# Designing an antibody Fv against a MarR family regulator

The target was a MarR family transcriptional regulator from unclassified Candidatus Bathyarchaeota.

Target sequence: MHVIMTYGKDSFDRKLPEDFSLLCMLSNLGVTSRETALSSEEIAERIHLQTDSIARLITKLIDKGLVASIEVENIEKFYVTLDGVRRVLTLYS

Starting Fv, with heavy (HC) and light (LC) chains each numbered sequentially: VH: EVQLVESGGVVVQPGGSLRLSCAASGFTFSKSGMSWVRQAPGKGLEWVSLIRARLYFTYYADSVKGRFTISRDNSKNSLYLQMSSLRAEDTALYYCASDNYNGERPYFNVLQVWGKGTTVTVSS VL: DIQMTQSPSSLSASVGDRVTITCQASQVIVIDLNWYQQKPGKAPKLLIYDASKLHTGVPSRFSGSGSGTDFTFTISSLQPEDIATYYCQQYLEDVWTFGPGTKVDIK

Structure prediction before any mutation:
Amino acid sequence: MHVIMTYGKDSFDRKLPEDFSLLCMLSNLGVTSRETALSSEEIAERIHLQTDSIARLITKLIDKGLVASIEVENIEKFYVTLDGVRRVLTLYS
Amino acid sequence: EVQLVESGGVVVQPGGSLRLSCAASGFTFSKSGMSWVRQAPGKGLEWVSLIRARLYFTYYADSVKGRFTISRDNSKNSLYLQMSSLRAEDTALYYCASDNYNGERPYFNVLQVWGKGTTVTVSS
Amino acid sequence: DIQMTQSPSSLSASVGDRVTITCQASQVIVIDLNWYQQKPGKAPKLLIYDASKLHTGVPSRFSGSGSGTDFTFTISSLQPEDIATYYCQQYLEDVWTFGPGTKVDIK
């Protein structure tokens, strides 16, 4: 998935890193709290990516502190942390 | 006291192999990302490799990819760098560095704690 | 890999001067940039993380700014103990890169 990004006054077709692109999509979907957390399968359905790709990207985002995981009824679910939301907002400022 | 202590640096011949070790203490090693950073005499810093704490994903600078292997043993609070096919340009002071200080405020993408380094010299 | 450049490569300034160092990335790195200080014969020390956040215990005369590809590190009033080489480092992707360094001396 390509994201067209405007930086400063210039428009250009530059791809974000895959994990950062996922971060932006999760933040835009409101997956930003324990209550709105989604499983890998739910994320894959919403953004049309393969589950294996989601798992790899989520792990990178957790390692960066931008996504957190919780367990709900034996299912691991994920949400964007406050640091993650702040990072996404820096892109749009 | 938070501490990283590197060891294993010696003089080796080109084409040789060497294993560096780094012993960690005073912080939660198992939750910390770990890196090797090197500095050739009189030169700048060069990041060499990273191993993440979750799922142990490993990453390498292009200059060492395929020749160096980073690994960790959380039960021994130890980080390793297995080096092979050594070249003269691998001559450097090798630092061990960590993203975590006490585990109280983890900074996932920084090099917050550094050792004093161990010297590797690749010389004919 | 993402290449980093720094300007100037070296500088000399007087105690009390404002010192500015710039760092440029070969591609957009958002704010995924840290600044380190290395004094002669010592291991590097983290000063600034995430482009602008001051690491604990670092004097307030040090600051960082910027986003995207262009970043600035500033010492508002140079002190004798600030003689060092300063490095930027990007972490956008998991293959990290240091800049070449800027050596700061006192006149």

Every structure and outcome here was predicted by a model, and none was tested in the laboratory.

## Round 1

For HC F57P with LC Q27W and K53Q, predicted binding was lower than for the starting design, which remained the incumbent. The substitutions fell in CDR-H2, CDR-L1 and CDR-L2, respectively. Neither design could be placed reliably on the target, so contacts offered no explanation.

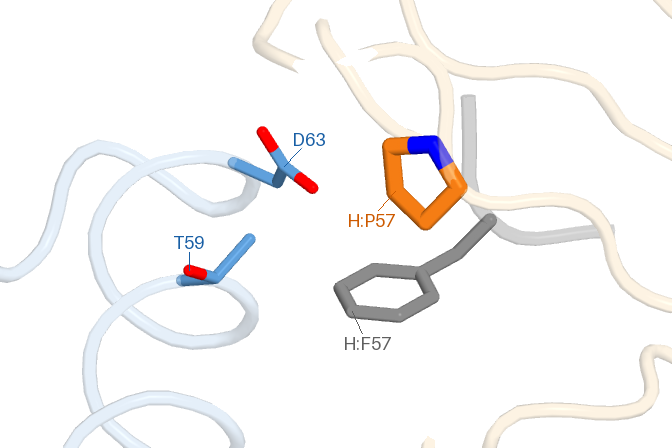
HC F57P beside target T59 and D63, with the old side chain gray, the new one orange and target residues blue. The close-ups each come from a single predicted structure, whose polar contacts are dashed; some don't hold up in repeat predictions, and the text doesn't count them.

## Round 2

The LC V30Y and L92V variant looked like a far better binder in the model and became the incumbent. Now we had a defined pose. In CDR-L1, Y30 lay against target P17, F20 and L91, while the backbone of V92 in CDR-L3 hydrogen-bonded to target K64. A broad aromatic ring plausibly covered that hydrophobic patch better than valine, though neither substitution was tried alone.

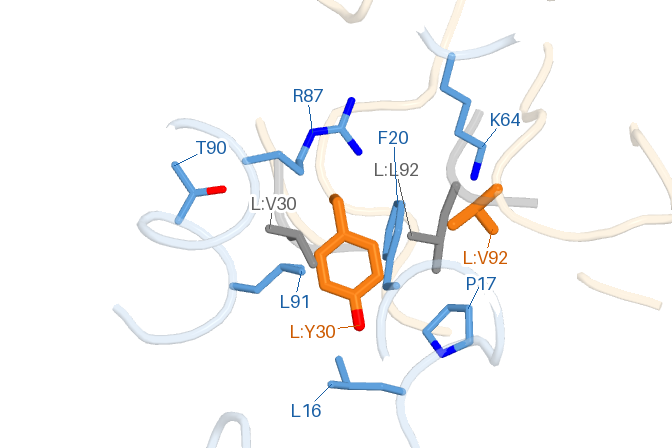
LC V30Y and L92V with target P17, F20, K64 and L91.

## Round 3

After HC L55R, R105E and Y107P, predicted binding deteriorated sharply, and the pose became uncertain. In the incumbent, L55 in CDR-H2 only grazed target A55 and T59, and the CDR-H3 residues R105 and Y107 made no lasting contact. Such sparse contacts did not explain the loss, and the variant was dropped.

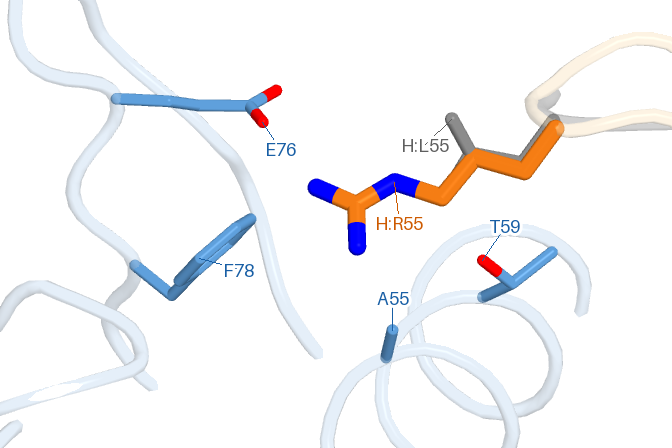
HC L55R, overlaid on the earlier pose, near target A55, T59, E76 and F78.

## Round 4

As for HC Y59L, it was predicted to bind far more loosely, so the tyrosine stayed. This CDR-H2 residue had merely brushed target R56 and K60, yet leucine left no dependable pose. Perhaps the ring supported the surrounding loops.

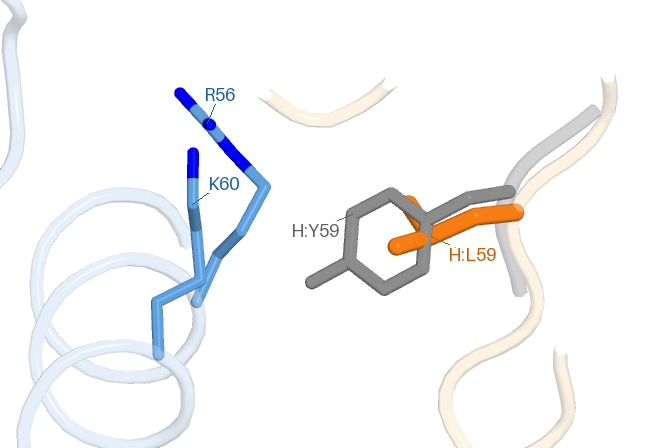
HC Y59L near target R56 and K60.

## Round 5

For HC R54W, computed binding was much lower, and the incumbent stood. Consider what this CDR-H2 arginine had been doing: it hydrogen-bonded to target T59, packed against T59, I62 and F78, and formed a salt bridge with E76. Tryptophan gave no reliable pose, possibly because a rigid, neutral ring could not replace a flexible chain with a charged tip.

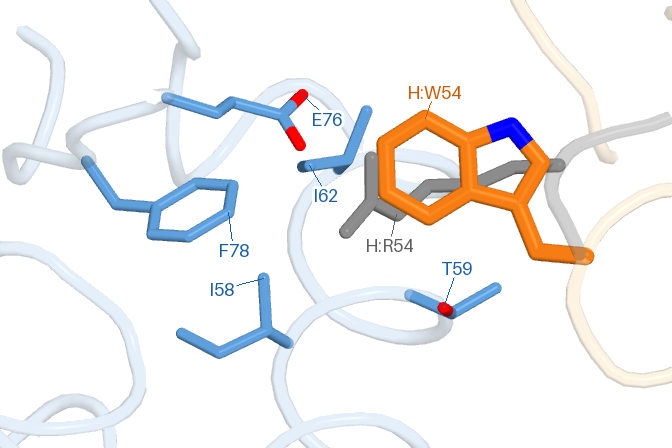
HC R54W among target T59, I62, E76 and F78.

## Round 6

The HC L55D and F57Y variant looked like a worse binder in the model and was set aside. HC D55 packed against target T59, but where HC F57 had covered target A55, R56 and T59, tyrosine kept only R56. HC R52 also lost its packing on target D63. Together, the substitutions may have loosened the fit of CDR-H2 along this helix.

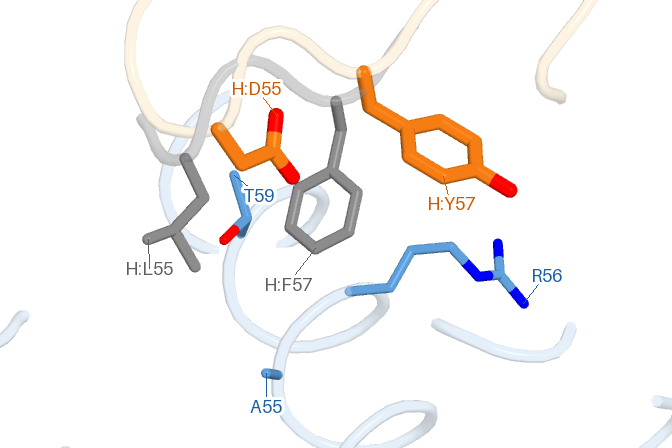
HC L55D and F57Y beside target A55, R56 and T59.

## Round 7

After HC Y107P and F108R with LC K53N, predicted binding improved, and all three were carried forward. In CDR-H3, F108 had simply rested on target D63; arginine kept that packing and added a salt bridge and a backbone-to-backbone hydrogen bond. HC P107 lightly touched target D63, K64 and G65, where tyrosine had made no stable contact. LC position 53 stayed disengaged. Charge pairing with D63 was a plausible contributor, but it was not isolated.

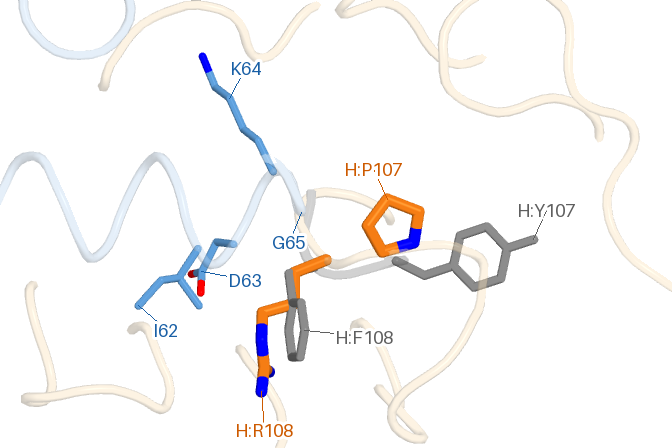
HC Y107P and F108R with target I62, D63, K64 and G65.

## Round 8

With HC N109D, the Fv was predicted to bind about as well as the incumbent, which we kept. Aspartate preserved this CDR-H3 position's packing on target D63 and added a hydrogen bond between their backbones, while HC R52 gained packing on target T59. But it also brought a negative charge close to D63, which may have cancelled those gains.

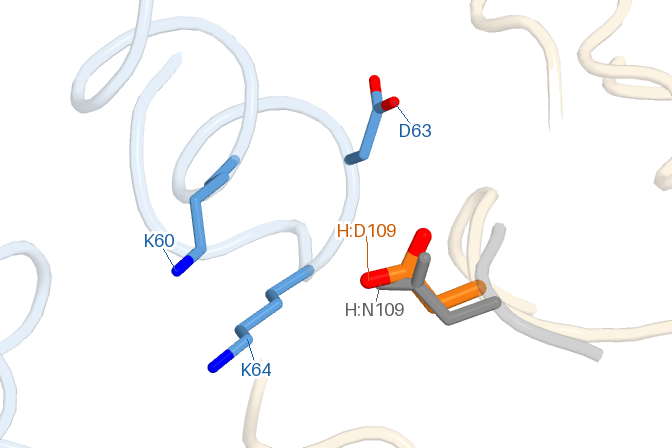
HC N109D near target K60, D63 and K64.

## Round 9

For HC R54K and F57I with LC E93Y, predicted binding was far lower, and none was retained. The substitutions replaced the arginine that reached target T59 and E76, the ring covering target A55, R56 and T59, and a CDR-L3 glutamate that packed on target P17 and paired with K60. With no trustworthy pose for the variant, we could not tell which mattered most.

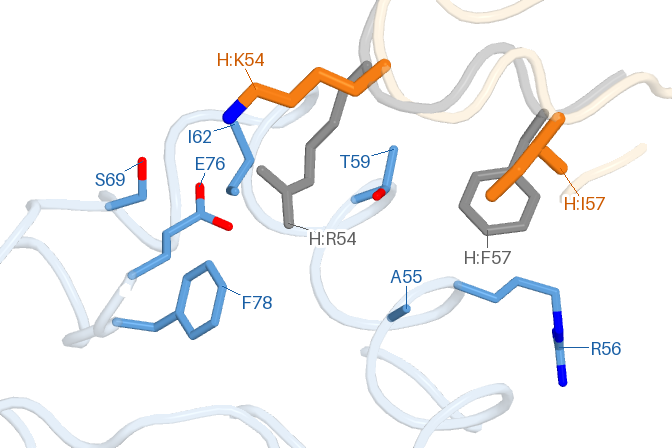
HC R54K and F57I, overlaid on the earlier pose, with target A55, R56, T59 and E76.

## Round 10

The HC N109A variant looked like a better binder in the model and took over as incumbent. Asparagine's packing on target D63 gave way to a backbone-to-backbone hydrogen bond. Recall that aspartate had made this bond too; alanine probably offered it without the repulsion.

The neighbors adjusted as well. HC P107 gained packing on target D63 and a backbone bond with G65, and HC R52 settled against target T59. In exchange, HC R108 lost its backbone bond to target D63, HC R54 its packing on target I62, and HC R105 a salt bridge with target D83.

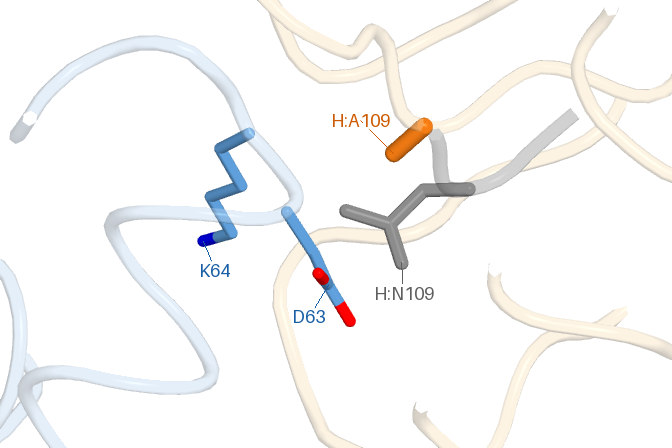
HC N109A beside target D63 and K64.

## Round 11

After HC E104G with LC Y91T and E93S, modelled binding deteriorated, and the incumbent held. HC position 104 had no persistent contact either way. In CDR-L3, however, T91 only skimmed target K64, where tyrosine had packed, and S93 gave up the salt bridge to target K60. HC P107 also lost contacts with target D63 and G65. A weaker grip on the target's lysines was one likely cause.

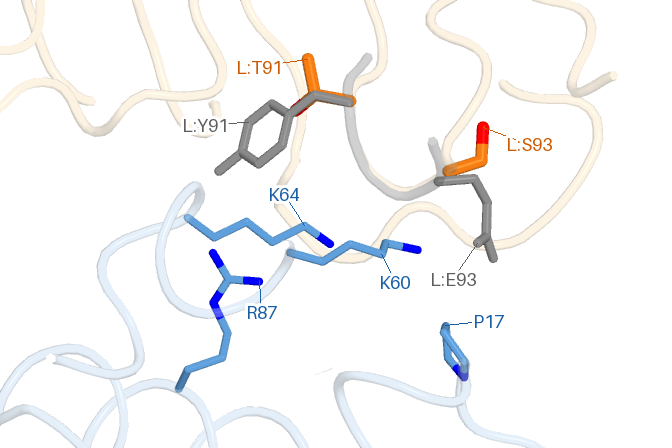
LC Y91T and E93S with target P17, K60, K64 and R87.

## Round 12

As for HC L55T with F57L, the pair was predicted to bind far more loosely and was discarded. Both new residues only grazed target T59, and the phenylalanine's broad packing was gone. The pose shifted, with HC R54 losing its hold on target T59 and HC R52 its packing on target K60. This suggested, without proving, that the ring helped seat CDR-H2.

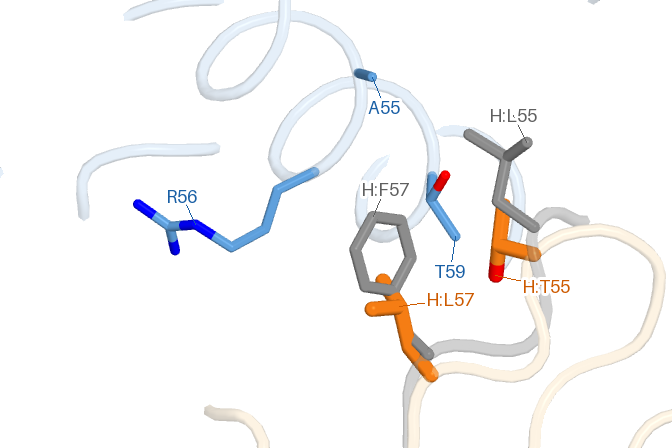
HC L55T and F57L near target A55, R56 and T59.

## Round 13

For LC Y91T alone, predicted binding was lower, so tyrosine stayed. Threonine again scarcely reached target K64, and new packing by HC R54 on target I62 and LC V92 on target F20 did not compensate. Here we could assign the loss to one substitution: threonine was probably too short to lie along the lysine as the ring had.

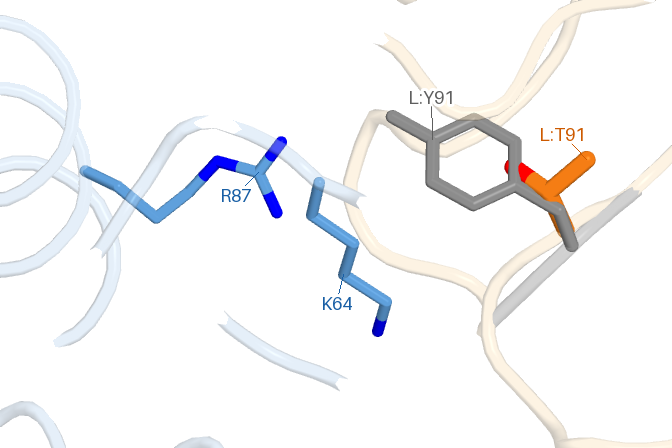
LC Y91T beside target K64 and R87.

## Round 14

The variant with HC R54V, HC P106D and LC E93D looked like a far worse binder in the model and went no further. Its pose was unresolved. Previously, HC R54 had engaged target T59, E76 and F78, HC P106 had rested on target G65, and LC E93 had paired with target K60. Losing a charge, freeing CDR-H3 and shortening an acid could each have contributed.

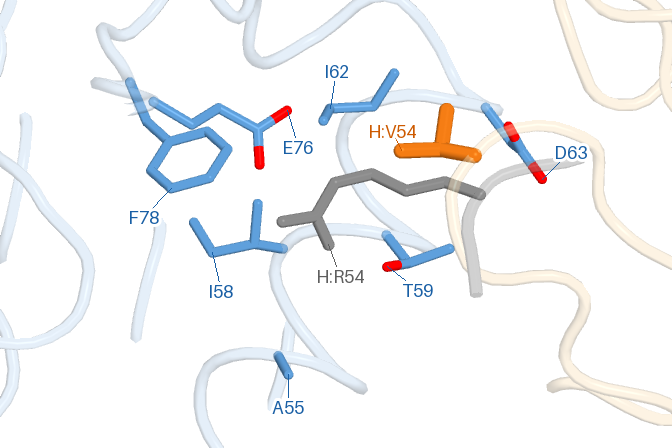
HC R54V, overlaid on the earlier pose, among target T59, I62, E76 and F78.

## Round 15

After HC R54V alone, predicted binding deteriorated, and arginine was retained. Valine still packed against target T59 but lost the hydrogen bond there, the F78 contact and the E76 salt bridge. A small hydrophobic group apparently was not enough. The drop was milder than in round 14, implying that the other substitutions there had added to the damage.

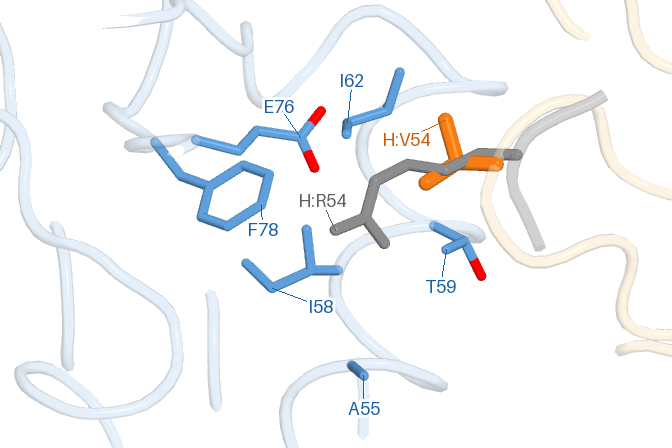
HC R54V with target T59, I62, E76 and F78.

## Round 16

With HC R54K, HC Y59V and LC D94S, the Fv was expected to bind far more loosely, leaving the incumbent in place. Lysine preserved the salt bridge to target E76 but not the T59 and F78 contacts. HC V59 lost a faint touch on target R56, and LC S94 only brushed target K60, where aspartate had packed and formed a salt bridge. The cost may have been spread across both chains.

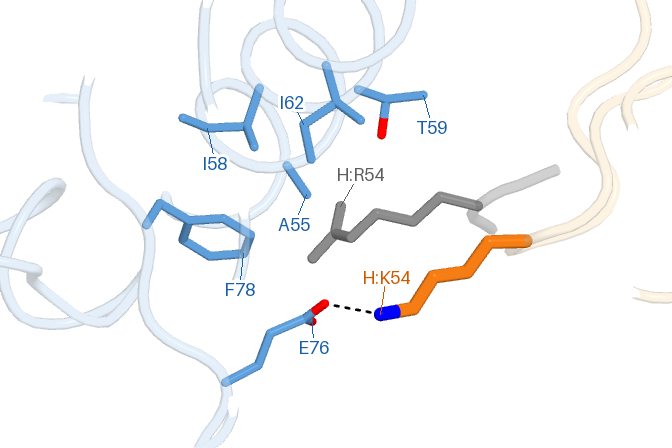
HC R54K near target T59, I62, E76 and F78.

## Round 17

For HC R54Y and L55F with LC Y30K, computed binding was much lower, and the variant was rejected. In a shifted pose, HC Y54 hydrogen-bonded to target S69 and HC F55 packed against target S40, A55, I58 and F78. But the salt bridge to target E76 was gone, and LC K30 hardly reached target P17, where tyrosine had covered L16, P17, F20 and L91. The new contacts apparently could not repay those losses.

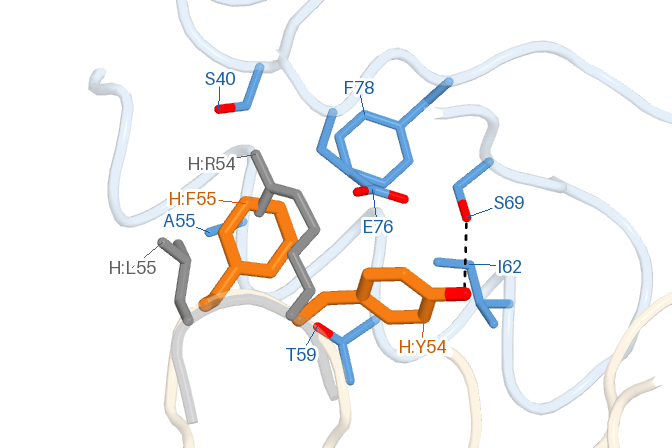
HC R54Y and L55F, with the old binder overlaid on the new pose, near target S40, A55, S69, E76 and F78.

## What the predictions favored

The best design came from round 10 and was predicted to bind far better than the start, with a confidently modelled interface. It carried HC Y107P, F108R and N109A, together with LC V30Y, K53N and L92V.

Final sequence: VH: EVQLVESGGVVVQPGGSLRLSCAASGFTFSKSGMSWVRQAPGKGLEWVSLIRARLYFTYYADSVKGRFTISRDNSKNSLYLQMSSLRAEDTALYYCASDNYNGERPPRAVLQVWGKGTTVTVSS VL: DIQMTQSPSSLSASVGDRVTITCQASQVIYIDLNWYQQKPGKAPKLLIYDASNLHTGVPSRFSGSGSGTDFTFTISSLQPEDIATYYCQQYVEDVWTFGPGTKVDIK

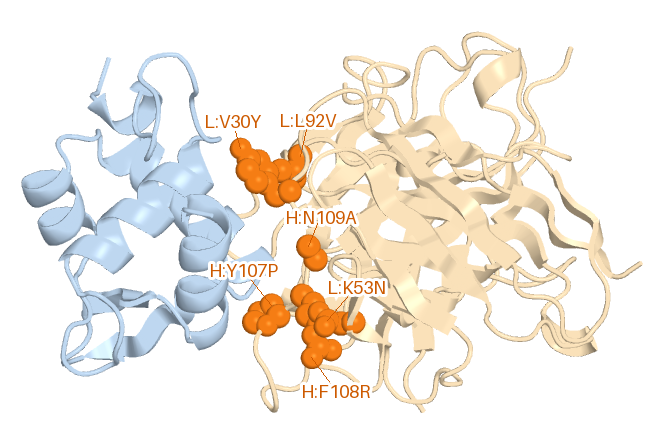
The whole final complex, with the target pale blue, the binder pale orange and side chains that differ from the start as orange spheres.

So what did this target want? On the light chain, the predictions favored aromatic rings, with Y30 on the target's L16, P17, F20 and L91 patch and Y91 against its K64. Acids met the target's basic residues: LC D32 paired with K64 and R87, and LC E93 and D94 with K60. The backbone of LC V92 bonded to those same lysines.

On the heavy chain, they favored arginine at 54 to span target T59, E76 and F78, phenylalanine at 57 along the target helix, and R52 opposite target D63. In CDR-H3, they preferred P107 and R108, which arrived together, and a small, neutral residue at 109, with the loop's backbone bonding to target D63 and G65.

They argued against replacing HC R54, shrinking LC Y91 or changing HC Y59 to leucine, despite that tyrosine's slight contact. Combinations that removed HC F57, LC Y30 or the acids facing target K60 also consistently lowered predicted binding.